Minibinder variants against small nuclear ribonucleoprotein E

Target, small nuclear ribonucleoprotein E: MASTKVQRVMTQPINLIFRFLQSKARIQIWLFEQKDLRIEGRIIGFDEYMNLVLDDAEEVNIKKKSKKTLGRILLKGDNITLMMSTGK

Starting binder: PSAKEQAEESIEDLEDYEKYALKQAKRIIKKLGISGGEAKKKIKKLKRIVNIYYEELEELLEKLEEMEEEGLEEELENIQVFPLMVNVLKKVFQ

The two are predicted to dock like this:
């Protein structure tokens, strides 16, 4: 039987992504098995597999402390470890 | 909750999720008839994937502590954190 914490892990992501989409928040996405790069952008679409369409996306290199403009991209949910908003 | 509290809670959630995911992985292994050697590889892969999430959350905590020490209180108050752990089992059996 799944605990309350497990149920939150399984259901909460959809609600949060929807809120990010509605608020047009700029978010930073941390990538699975990729420590040097993160993606920043605004969610404009998503599906049930947590694939995201990001607009105004940037590739952020944490090691070099540089950014590269990506524009509009599709990011596969399998590559996402966590998401965080920066409030701007 | 603060971003640090959100990250700490996420680590606790991951601990509970790991237990759940191990149970589900064993059920899937049995259902698919996967052999002992391959079964061990699936369990090792699950633990490796979960550890990546632990490492990412610990790195996030270090970043938040650095921001706190730098006095970036307004930025910290606006941070919302959300780990996306739902794909762990999919990654193991993919």

Structures and binding outcomes were computed, not measured, and reflect how a structure prediction model rated each variant's interface.

Design 1. F82V greatly improved predicted binding over the starting binder. On the binder's strand, Phe82 had touched target Leu16 and paired its backbone with target Met83. Valine kept both interactions and also nestled against target Pro13, Phe20 and Met83, suggesting that a compact side chain fitted this hydrophobic patch better. This design became the template, the running best on which changes were made.

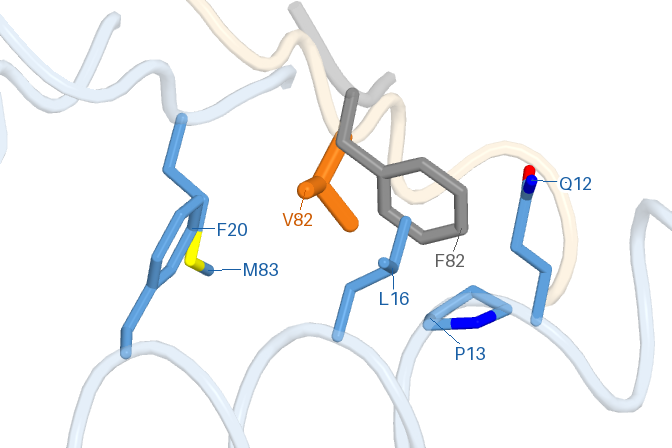
F82V with target Gln12, Pro13, Leu16, Phe20 and Met83, showing the old side chain in gray, the new one in orange and target residues in blue. Here and below, any dashes link polar atoms that lie close in one sampled model; the text follows the consensus of the predictions, so the two can differ.

Design 2. D13L, E59D and Q80R together scored far below the template. Binder Leu13 gave up a salt bridge to target Arg8, the shorter Asp59 lost one to target Arg38, and Arg80 brought positive charge near target Arg19. Each plausibly worsened the charge match, though their effects were not separated.

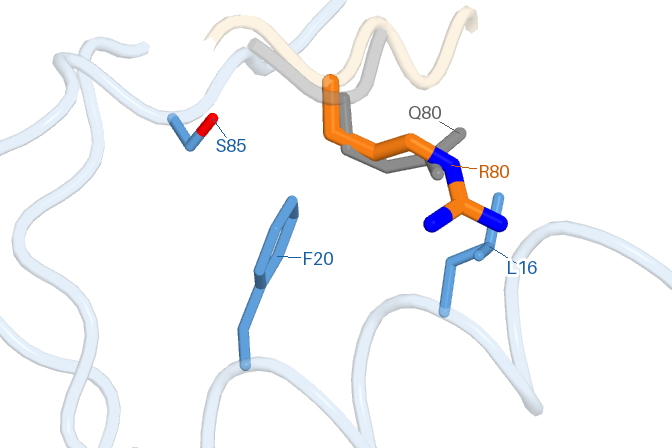
Q80R with target Leu16, Phe20 and Ser85.

Design 3. With D16T, R48N and V82M, predicted binding was sharply reduced. Binder Thr16 gained a hydrogen bond to target Lys5, but Asn48 lost the salt bridge to target Glu33. Binder Met82 kept the backbone pairing while losing valine's packing against target Phe20 and Met83. Either loss could have contributed.

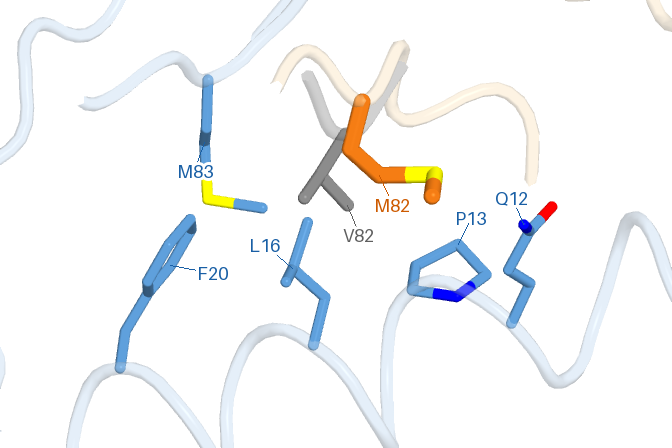
V82M with target Gln12, Pro13, Leu16, Phe20 and Met83.

Design 4. Y20L with L84N ranked far worse than the template. Binder Tyr20 had reached target Ala2, Val6 and Met10, whereas leucine reached only Val6. Binder Asn84 added hydrogen bonds to the backbone of target Gly77 and Ile80 but lost contact with target Met83. The new polar bonds apparently did not repay the lost hydrophobic contact.

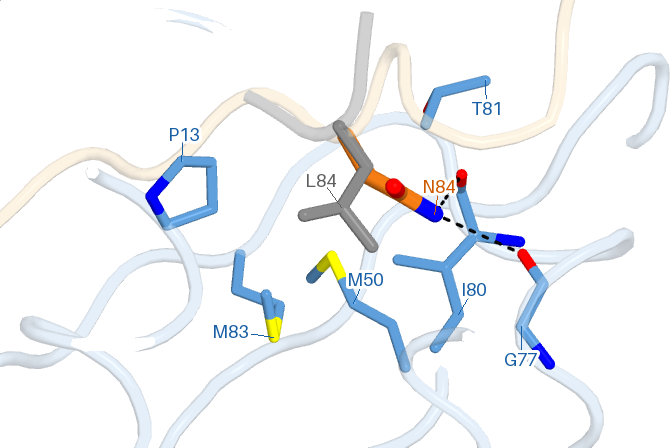
L84N with target Pro13, Met50, Gly77, Ile80, Thr81 and Met83.

Design 5. I52R was predicted to weaken binding. On the binder's second helix, Ile52 had rested against target Phe32 and Glu33. Arginine hydrogen-bonded to the backbone of target Leu31 and Phe32 but lay close to target Lys35, and binder Arg48 lost its salt bridge to target Glu33. Repulsion and the lost pairing probably outweighed the gains.

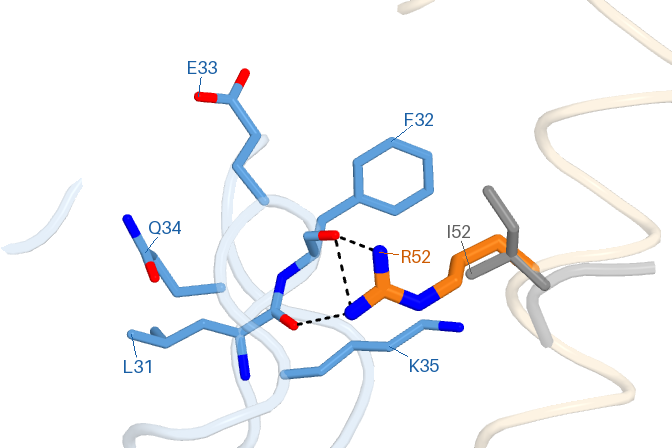
I52R with target Leu31, Phe32, Glu33, Gln34 and Lys35.

Design 6. D16E with K63E outperformed the template in silico, and both changes were carried forward. Binder position 16 touched target Lys5 as before. Binder Lys63 had sat near the like charge of target Arg38; glutamate instead formed a salt bridge with it, taking over from binder Glu59, and leaned on target Trp30. This charge reversal seemed the likelier cause, but it was not tested alone.

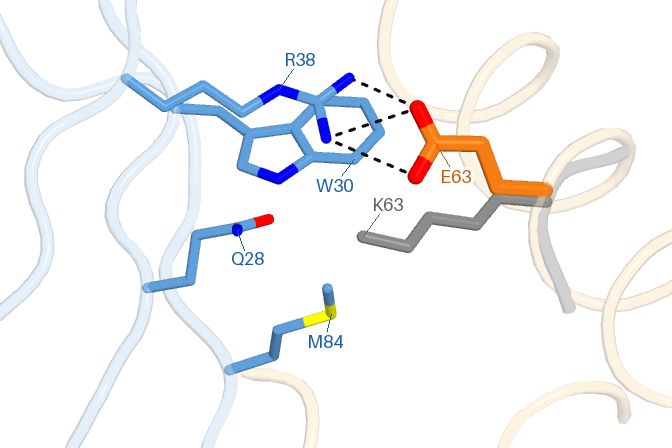
K63E with target Gln28, Trp30, Arg38 and Met84.

Design 7. K19E left predicted binding essentially unchanged and was not kept. Neither side chain at binder position 19 made lasting contact with the target, which probably explained why reversing this charge mattered so little.

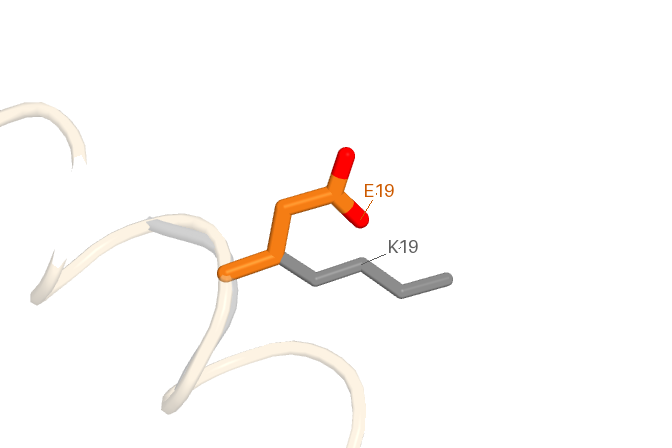
K19E, with no target residue near enough to draw.

Design 8. V82I scored below the template. Binder Ile82 met the same target residues as valine, namely Pro13, Leu16, Phe20 and Met83. Nearby, however, binder Ile79 lost contact with target Met84, and binder Gln80 with target Leu16. Even one extra carbon may have disturbed how the strand was seated.

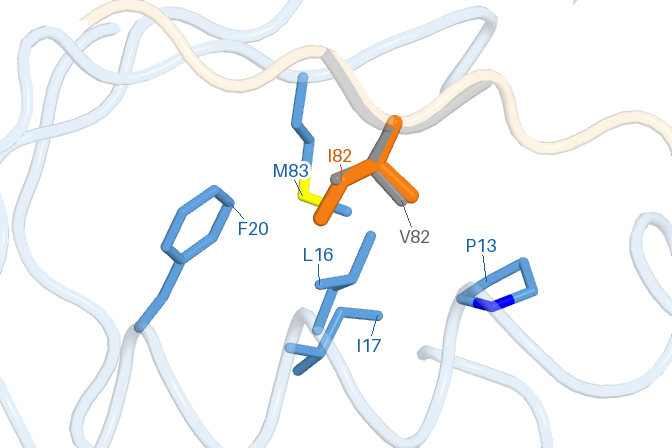
V82I with target Pro13, Leu16, Ile17, Phe20 and Met83.

Design 9. E16R, I79V and V86Y were together predicted to weaken binding greatly. Binder Arg16 placed positive charge beside target Lys5, which lost its salt bridge to binder Glu12. Binder Tyr86 retained target Met50 but no longer touched target Met10, while Val79 preserved the contact with target Met84. Repulsion and an oversized ring were both plausible causes.

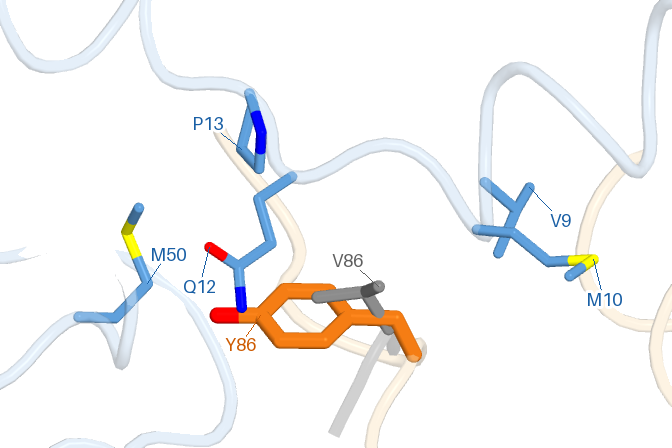
V86Y with target Val9, Met10, Gln12, Pro13 and Met50.

Design 10. Y20W with P83I underperformed in silico. Binder Trp20 kept tyrosine's contacts with target Val6 and Met10 and added target Ala2, while position 83 only grazed the target with either residue. These contacts did not explain the decline, although several were lost elsewhere, including binder Tyr17 with target Val6 and binder Val86 with target Met50.

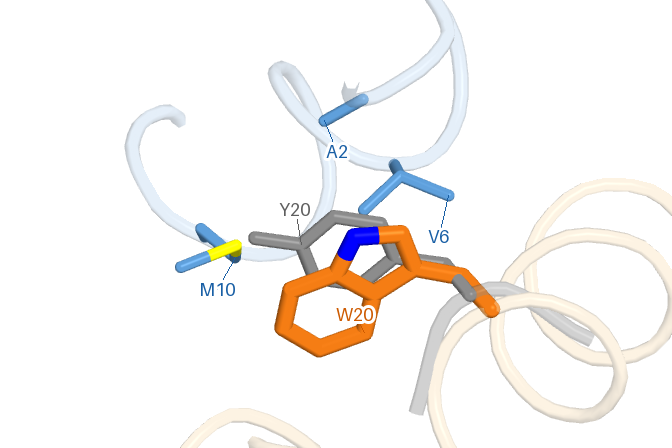
Y20W with target Ala2, Val6 and Met10.

Design 11. The combination of N78I, V82F and V86Y ranked far worse. The binder shifted on the target: Phe82 paired its backbone with target Thr81 instead of Met83, and Tyr86 met target Tyr49 instead of Met10 and Met50. Binder Ile78 gained contact with target Leu16 and Phe20. The strand appeared to have slipped in register, perhaps to accommodate the larger rings, though no single change could be blamed.

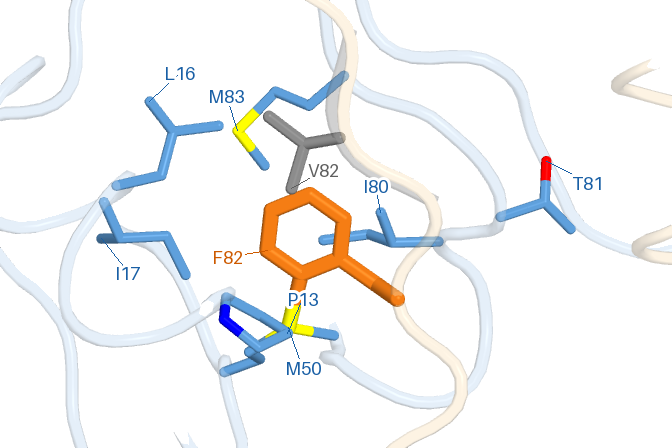
V82F, with the old binder laid onto the new pose, beside target Pro13, Leu16, Ile17, Met50, Ile80, Thr81 and Met83.

Design 12. Y20R reduced predicted binding by a wide margin. Binder Tyr20 had covered target Val6 and Met10, whereas arginine touched only target Gln7. Binder Val86 also lost contact with target Met10. A charged side chain seemed poorly suited to this nonpolar face of the target's helix.

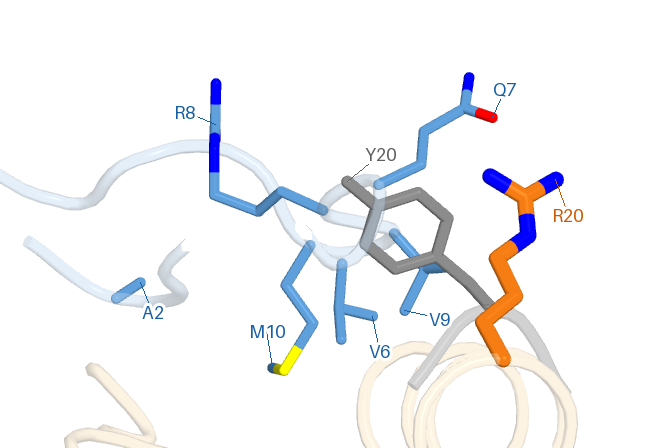
Y20R with target Ala2, Val6, Gln7, Arg8, Val9 and Met10.

Design 13. E12D, E56A and N87H together scored above the template, and all were carried forward. Binder Asp12 preserved the salt bridge to target Lys5. Binder Ala56 only brushed target Trp30 and Thr81, where glutamate had lain against them. Binder His87 exchanged a hydrogen bond to the backbone of target Gly77 for one to that of Tyr49, and touched target Asp78. Removing a possibly buried charge or adding the histidine contacts may have helped, but neither was isolated.

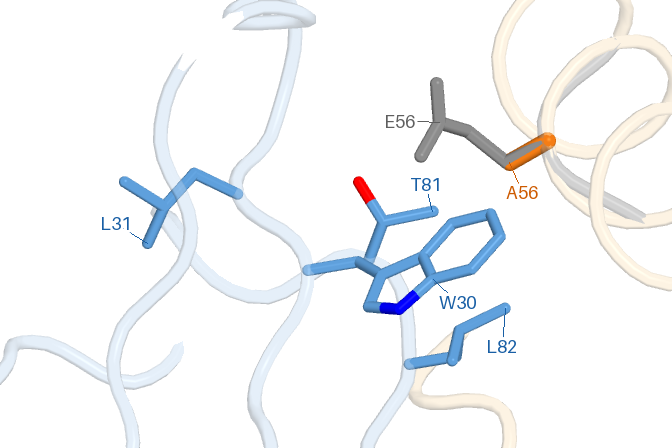
E56A with target Trp30, Leu31, Thr81 and Leu82.

Design 14. K91E ranked worse than the new template. Binder Lys91 had lain along target Phe32 and Asp78 and hydrogen-bonded to the Asp78 backbone. Glutamate hardly reached either residue. It could not replace lysine as a hydrogen-bond donor, and its charge was presumably unwelcome beside the aspartate.

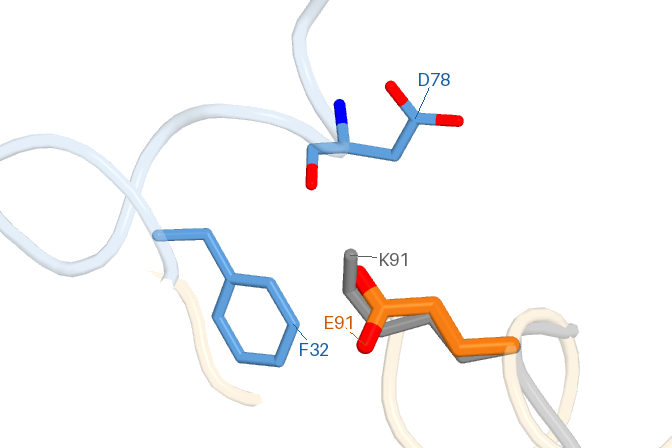
K91E with target Phe32 and Asp78.

Design 15. With D12E, V86L and H87F, predicted binding was about the same, so the template stayed. Binder Glu12 still paired with target Lys5, and Leu86 still met target Met10 and Met50. Binder Phe87 lost the hydrogen bond to target Tyr49 but spread across target Met50, Gly77 and Asp78. The changes were either individually tolerated or offset one another.

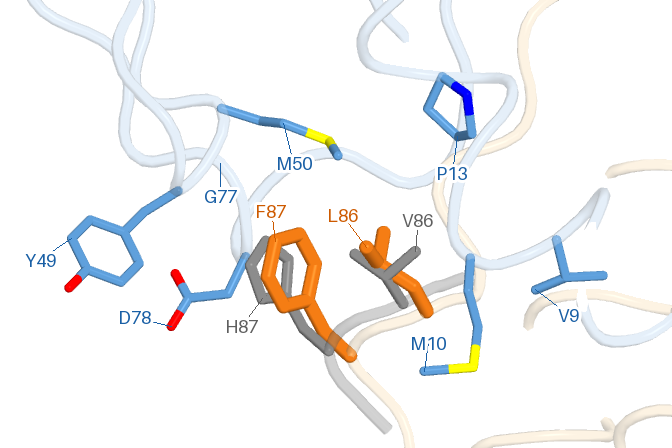
H87F and V86L with target Val9, Met10, Pro13, Tyr49, Met50, Gly77 and Asp78.

Design 16. E55Y scored roughly level with the template and was not adopted. Binder Glu55 had made only glancing contact with target Lys35, and tyrosine found no consistent partner, so little seemed to be at stake here.

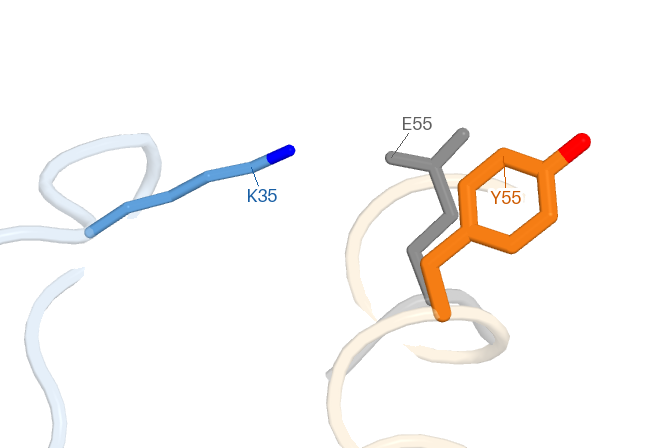
E55Y with target Lys35.

Design 17. I52N made no appreciable difference to predicted binding and was set aside. Binder Asn52 retained the contacts with target Phe32 and Glu33 and added a hydrogen bond to the latter. The position therefore accepted a polar residue, suggesting that arginine's earlier difficulty lay in its charge or length.

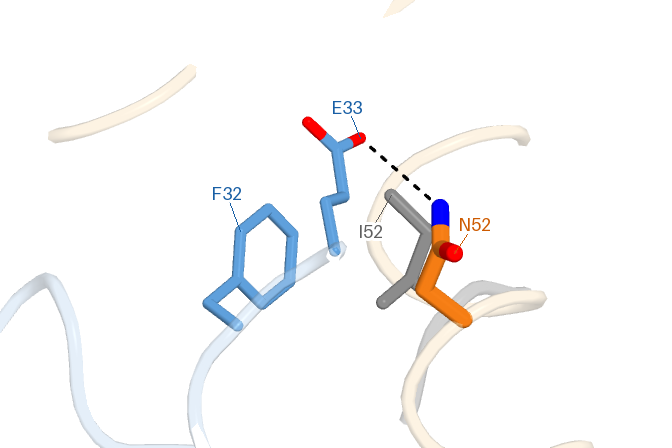
I52N with target Phe32 and Glu33.

Design 18. Y17L ranked about even with the template, which was retained. Binder Tyr17 had rested on target Val6 and Val9, while leucine only skimmed them. A smaller nonpolar side chain apparently sufficed, perhaps helped by binder Asp13 regaining contact with target Val9.

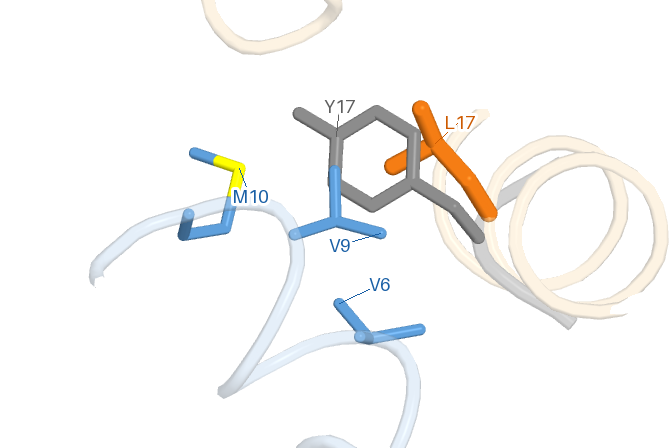
Y17L with target Val6, Val9 and Met10.

Design 19. Y17K heavily underperformed in silico. Binder Lys17 held none of tyrosine's contacts, and the losses spread along the helix: binder Asp13 parted from target Lys5 and Arg8, and binder Tyr20 from target Val6. Since leucine had been tolerated, the likely problem was positive charge facing a nonpolar patch flanked by basic residues, more than loss of the ring.

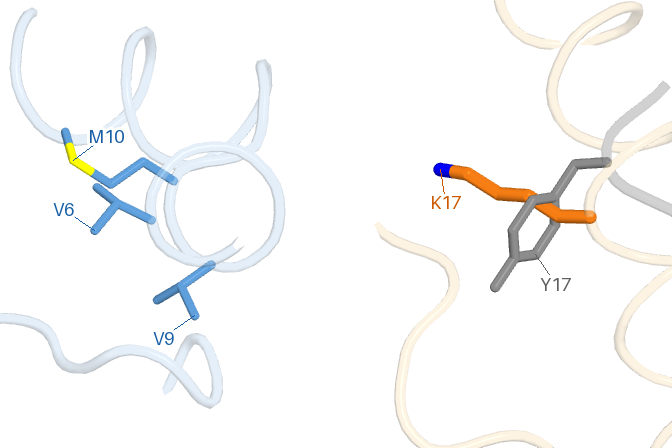
Y17K with target Val6, Val9 and Met10.

Design 13 was the best overall, ranking far above the start with a confidently predicted interface. It carried E12D, D16E, E56A, K63E, F82V and N87H.

Final binder: PSAKEQAEESIDDLEEYEKYALKQAKRIIKKLGISGGEAKKKIKKLKRIVNIYYEALEELLEELEEMEEEGLEEELENIQVVPLMVHVLKKVFQ

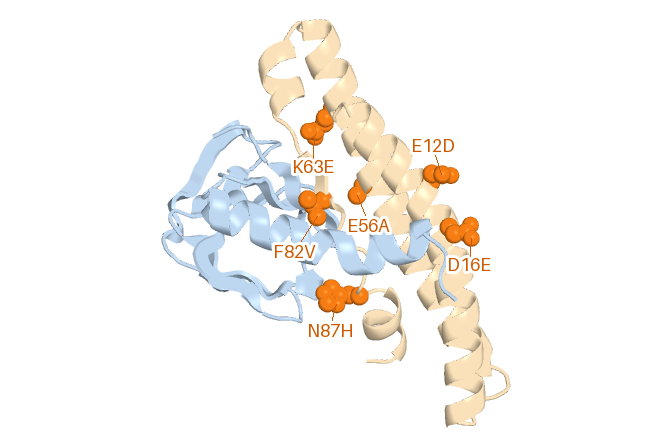
The whole final complex, with the target in pale blue, the binder in pale orange and side chains that differ from the start as orange spheres.

The predictions favored a binder whose Gln80, Val82 and Leu84 paired their backbones with target Ser85, Met83 and Thr81. Valine at binder position 82, facing target Pro13, Leu16 and Phe20, gave the only gain traced to a single change, and every design with a larger residue there ranked lower. Aliphatic residues at binder positions 84 and 86 suited the surface around target Met50; Asn84 and Tyr86 appeared only in poorly ranked combinations. Against target Val6, Val9 and Met10, the predictions favored tyrosine at binder position 20 and tyrosine or leucine at 17.

Around this hydrophobic core, they favored complementary charges: acidic residues at binder positions 9, 12, 13 and 16 toward target Lys5 and Arg8, glutamates at binder 59 and 63 toward target Arg38, binder Arg48 toward target Glu33, and binder Lys90 and Lys91 toward target Asp78. Much of that pattern rested on modelled contacts and combined changes. Binder positions 19 and 55 tolerated the substitutions tried, and 52 accepted isoleucine or asparagine. For predicted binding, the clearest things to avoid in the binder were extra bulk at 82, positive charge at 17, 20 or 52, and negative charge at 91.